# Substitutions in a minibinder against an axonemal dynein heavy chain

The target was Dynein heavy chain 17, axonemal-like isoform X1, from Boreoeutheria.

Target sequence: MGASFCSRGDEPLFLFHTGLKEANDIVLYLKPLRILLEEMEQADFTALPTFITKVLYTICFIWATSEHYNTPSRIIVILQEFCNQLIDMTRTFLSPEEVLKGLQGEIEEVLTGITLSVNVLKELYRVYDFCCANMKLFFKKNKEPVPWEFPSSLAFSRINSFFRRVQTIEVQVEFGSPPS

Starting binder sequence: SKKREKLMEKAIEFFFEFLDLILELLRLKKNSGGDGDNDEKIAKFIDKIKKFIKNSKEELEEFAEEIED

All structures and outcomes were computed rather than measured, with each effect judged by comparing the scores of predicted interfaces.

## 1. F16K, L25I and I49K

With F16K, L25I and I49K in the binder, computed binding went down sharply. The mutant could not be placed reliably on the target. In the starting design, F16 on the first helix had rested against target F162, R165 and V166, while L25 and I49 only grazed target L103 and L100, respectively. Replacing an aromatic ring with a positive charge beside an arginine was a plausible cause, although no substitution was tested alone. The starting design remained the current lead.

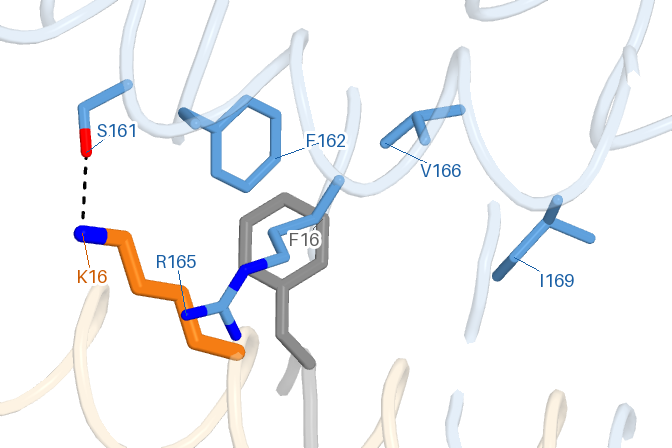
Binder F16K near target F162, R165 and V166, with the old side chain in gray, the new one in orange and target residues in blue. Each close-up shows one of several predicted models, with close polar atoms joined by dashes; the text counts only contacts that most of the models share.

## 2. A11D, F16L and L26F

The mutant carrying A11D, F16L and L26F underperformed in silico and was dropped. D11 formed a salt bridge with target R91, which alanine had hardly reached. L16 kept target F162 and R165 but lost V166, and F26 traded target L103 for L111. Elsewhere, binder M8 lost target I87, and binder D20 replaced E13 as the partner of target R165. Poorer hydrophobic fit may have outweighed the added charge pair.

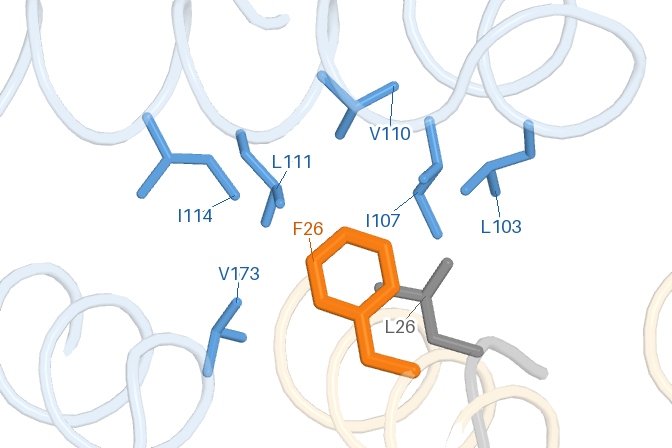
Binder L26F among target L103, I107, L111 and V173.

## 3. L23V

The L23V mutant was predicted to bind more tightly and became the current lead. Leucine, on the first helix, had contacted target Q172 and V173, whereas valine met I169 and Q172. On the second helix, binder I53 gained contact with target L100. The shorter, still hydrophobic side chain may have let both helices settle more snugly against the target.

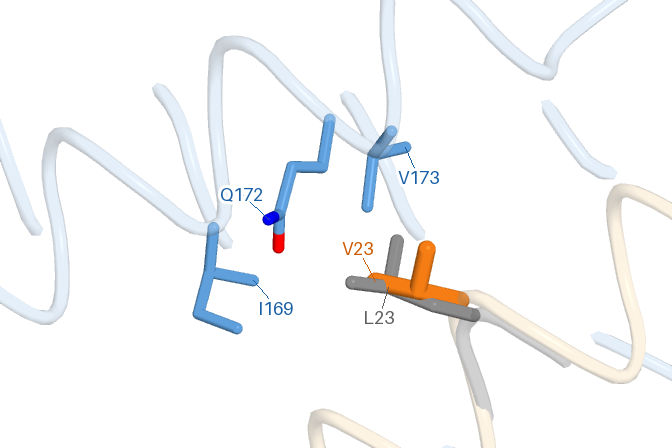
Binder L23V beside target I169, Q172 and V173.

## 4. E5S

E5S was predicted to be neutral and was not kept. Near the start of the first helix, the glutamate's salt bridge with target R158 gave way to a hydrogen bond from serine. Binder E9 still paired with the same arginine, which may explain why the charge at position 5 was dispensable.

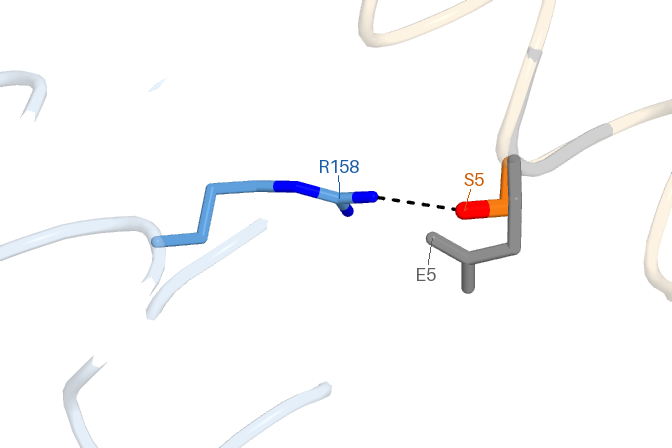
Binder E5S next to target R158.

## 5. L26I

Computed binding stayed about level with L26I, so the current lead kept its leucine. Both isomers, late in the first helix, lay against target L103, I107 and V173. This aliphatic patch appeared indifferent to where a side chain of this size branched.

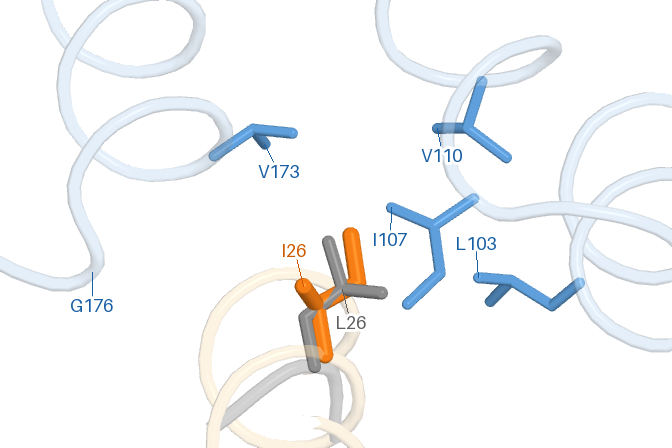
Binder L26I facing target L103, I107 and V173.

## 6. E5D, F18L and I53T

Together, E5D, F18L and I53T roughly matched the current lead in silico and were not carried forward. D5 preserved the salt bridge with target R158 and added a backbone hydrogen bond. L18 contacted target P96 and E97 instead of P96 and V99, while T53 gave up the isoleucine's close fit against target P96 and L100.

The binder also shifted. Its F15 and L19 reached target P96 and its F16 reached target I169, while its V23 and L25 lost their contacts. Gains and losses seemed to cancel, so a similar outcome concealed a different interface.

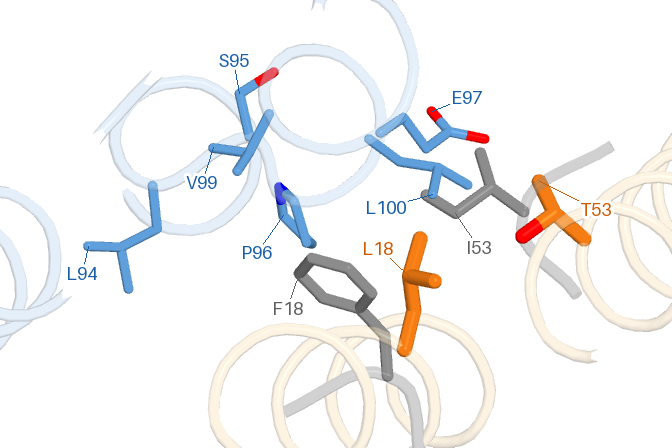
Binder F18L and I53T around target P96, E97, V99 and L100.

## 7. M8A, E9R and L19E

The combination of M8A, E9R and L19E was predicted to be strongly deleterious and was discarded. No dependable binding arrangement emerged, leaving only the old contacts as a guide. M8 had spanned target N84, I87, D88 and R158, a surface that alanine is too small to cover. E9R turned a salt-bridge partner of target R158 into a like charge, and L19E put a carboxylate where leucine had covered target I169. Any of these could have contributed.

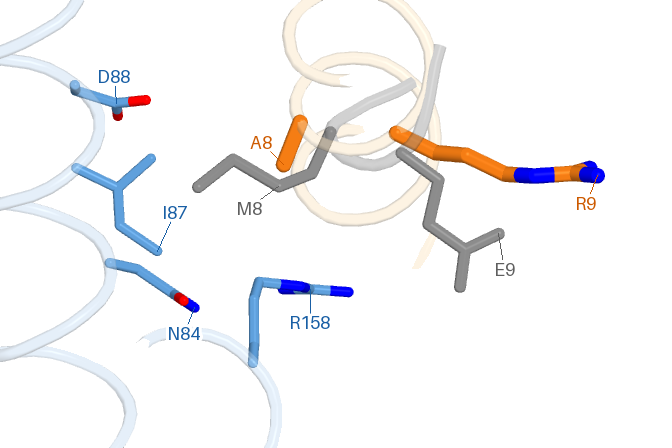
Binder M8A and E9R, overlaid on the current lead's pose, near target N84, I87, D88 and R158.

## 8. E5Y, L19D and K57N

A mutant with E5Y, L19D and K57N was far inferior by the score, and the current lead stood. The mutant's position on the target was uncertain. The substitutions removed the charges that had paired binder E5 with target R158 and binder K57 with target E97, and again replaced the leucine facing target I169 with an acid. Burying a charge against a hydrocarbon side chain is costly, which made position 19 a shared suspect in this mutant and the previous one, though neither isolated it.

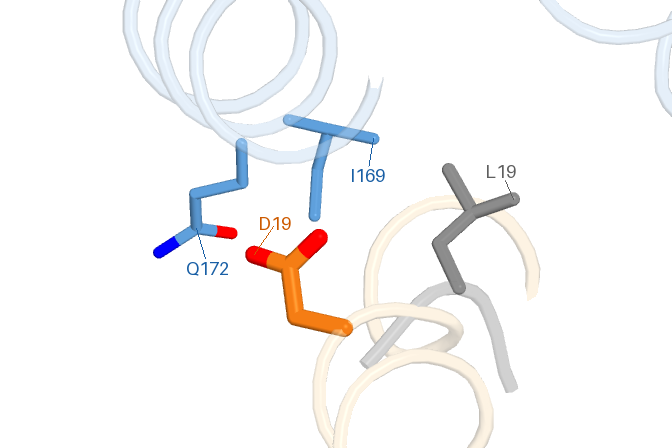
Binder L19D, superimposed on the current lead's pose, beside target I169 and Q172.

## 9. M8F

M8F made little difference to computed binding and was not adopted. Phenylalanine covered the same target residues as methionine, namely N84, I87, D88 and R158, although binder L25 lost contact with target L103. The site apparently accepted either a flexible or an aromatic side chain of substantial size.

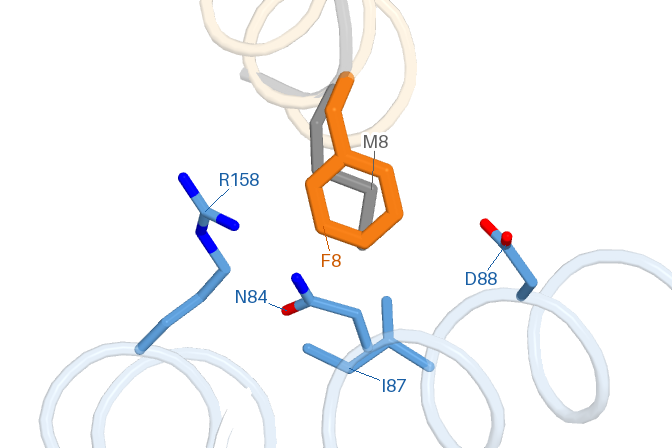
Binder M8F against target N84, I87, D88 and R158.

## 10. A11Q, I22A and D47K

The mutant combining A11Q, I22A and D47K outperformed the current lead in silico and replaced it. Q11 lay along target R91 and hydrogen-bonded to it, where alanine had made only glancing contact. A22 largely withdrew from target V99 and L103, and position 47, on the second helix, had no lasting target contact before or after.

Elsewhere, binder F18 and I49 gained target L100 as binder I53 lost it, and binder I46 reached target Q104. The new hydrogen bond, repacking around a smaller residue 22, or both could have helped, but their effects could not be separated.

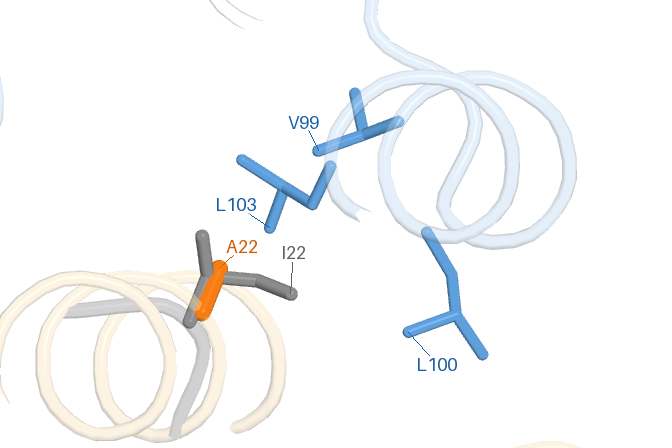
Binder I22A near target V99, L100 and L103.

## 11. L26I

Made in the new current lead, L26I was again predicted to be neutral and was left out. Isoleucine held target L103 and V173 but this time lost I107, while binder I12 gained target F162. The patch seemed to tolerate a modest change in how it was covered.

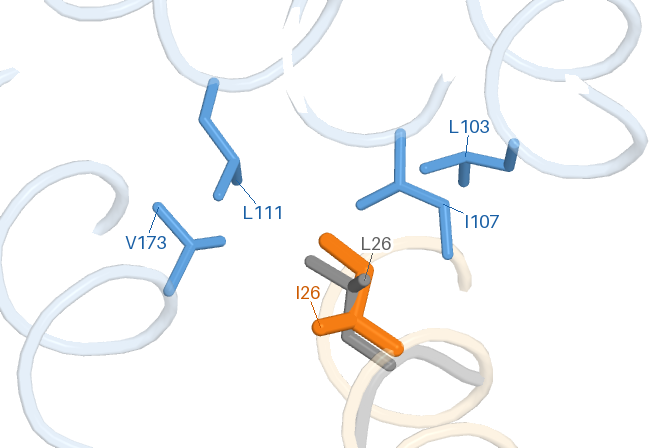
Binder L26I with target L103, I107, L111 and V173.

## 12. E24P

With E24P, the binder was predicted to bind more weakly, so glutamate stayed. Neither residue contacted the target consistently. However, binder F18 lost target L100, while binder V23 gained target V173 and binder L26 gained target V99 and V110. Proline lacks the amide hydrogen needed for helical hydrogen bonding, so it may have distorted the first helix and displaced the side chains that did face the target.

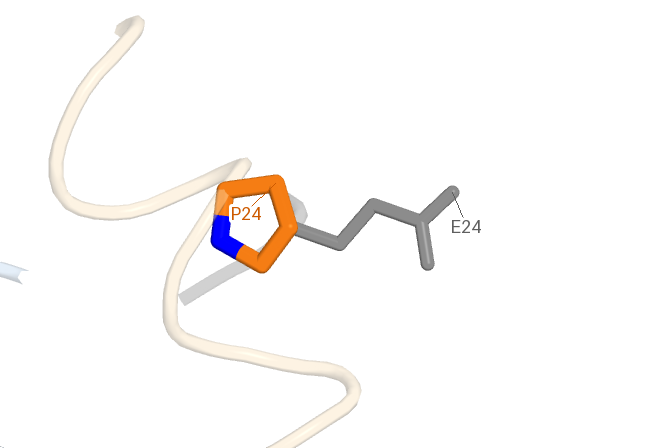
Binder E24P, with no target residue near enough to be shown.

## 13. E5S

The E5S mutant was about equal to the current lead by the score and was set aside. As before, a hydrogen bond to target R158 replaced the salt bridge, and here binder I12 also picked up target F162. The repeated result suggested that a small polar residue sufficed at position 5.

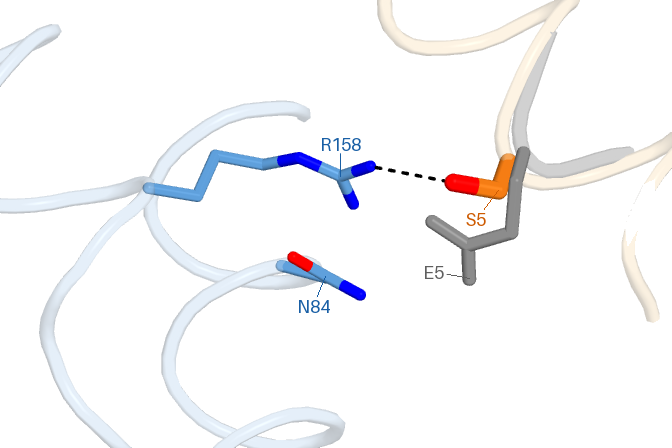
Binder E5S near target N84 and R158.

## 14. D20E, L26I and E66K

D20E, L26I and E66K together left computed binding essentially unchanged, and none was retained. D20 had brushed target I169 and Q172, and E20 brushed only I169. I26 again lost target I107, while position 66, on the second helix, made no stable target contact with either charge. A new hydrogen bond from binder R27 to S177, in a target loop, brought no evident net gain.

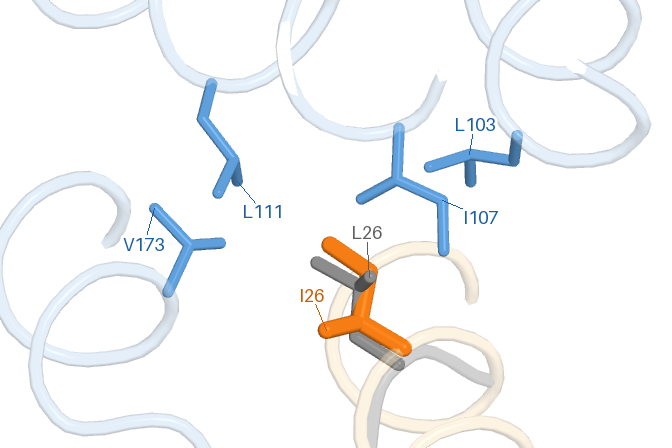
Binder L26I beside target L103, I107, L111 and V173.

## 15. E5S, E9D and L26I

The set of E5S, E9D and L26I was predicted to be neutral, leaving the current lead in place. S5 exchanged the salt bridge with target R158 for hydrogen bonding, while D9 maintained its own salt bridge to that arginine despite being shorter. I26 lost target I107, and binder I12 gained target F162. Each site kept its polar, acidic or aliphatic character, which probably explained the tolerance.

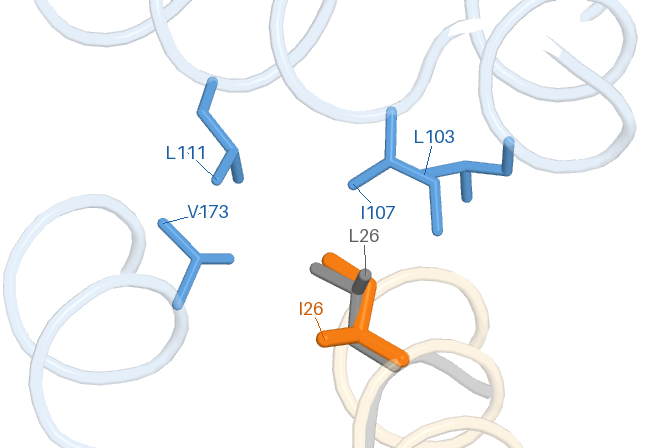
Binder L26I alongside target L103, I107, L111 and V173.

## The final design and what the predictions favored

The best design overall was mutant 10, which carried A11Q, I22A and D47K on top of L23V. It was predicted to bind far more tightly than the starting design, and its interface was modelled with confidence.

Final binder sequence: SKKREKLMEKQIEFFFEFLDLAVELLRLKKNSGGDGDNDEKIAKFIKKIKKFIKNSKEELEEFAEEIED

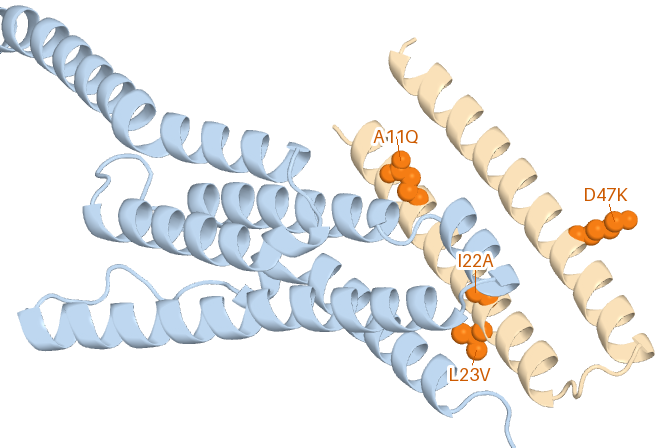
The whole final complex, with the target in pale blue, the binder in pale orange and the side chains that differ from the start as orange spheres.

The predictions favored a long hydrophobic face on the binder's first helix. At its center, aromatic F15, F16 and F18 covered the target surface around L94, P96, V99, L100, F162 and V166, while binder L19 met target I169. Toward one end, binder M8 and I12 covered target I87, and position 8 accepted phenylalanine as well. Toward the other, valine was preferred over leucine at position 23, and either leucine or isoleucine served at position 26 against target L103 and V173. The second helix added I49 against target L100 and I53 against target P96.

Around this face, the favored design offered polar partners to the target's charges: an acid at position 9 and an acid or serine at position 5 for R158, glutamine at position 11 for R91, and lysine at position 57 for E97. Binder Q11, A22 and K47 were supported only as a group.

The predictions argued against proline within the first helix, as seen at position 24. They also cautioned against charges at positions 16 and 19, losing the ring at 16, shrinking residue 8 and placing a positive charge opposite target R158, although that evidence came only from mutants with several substitutions.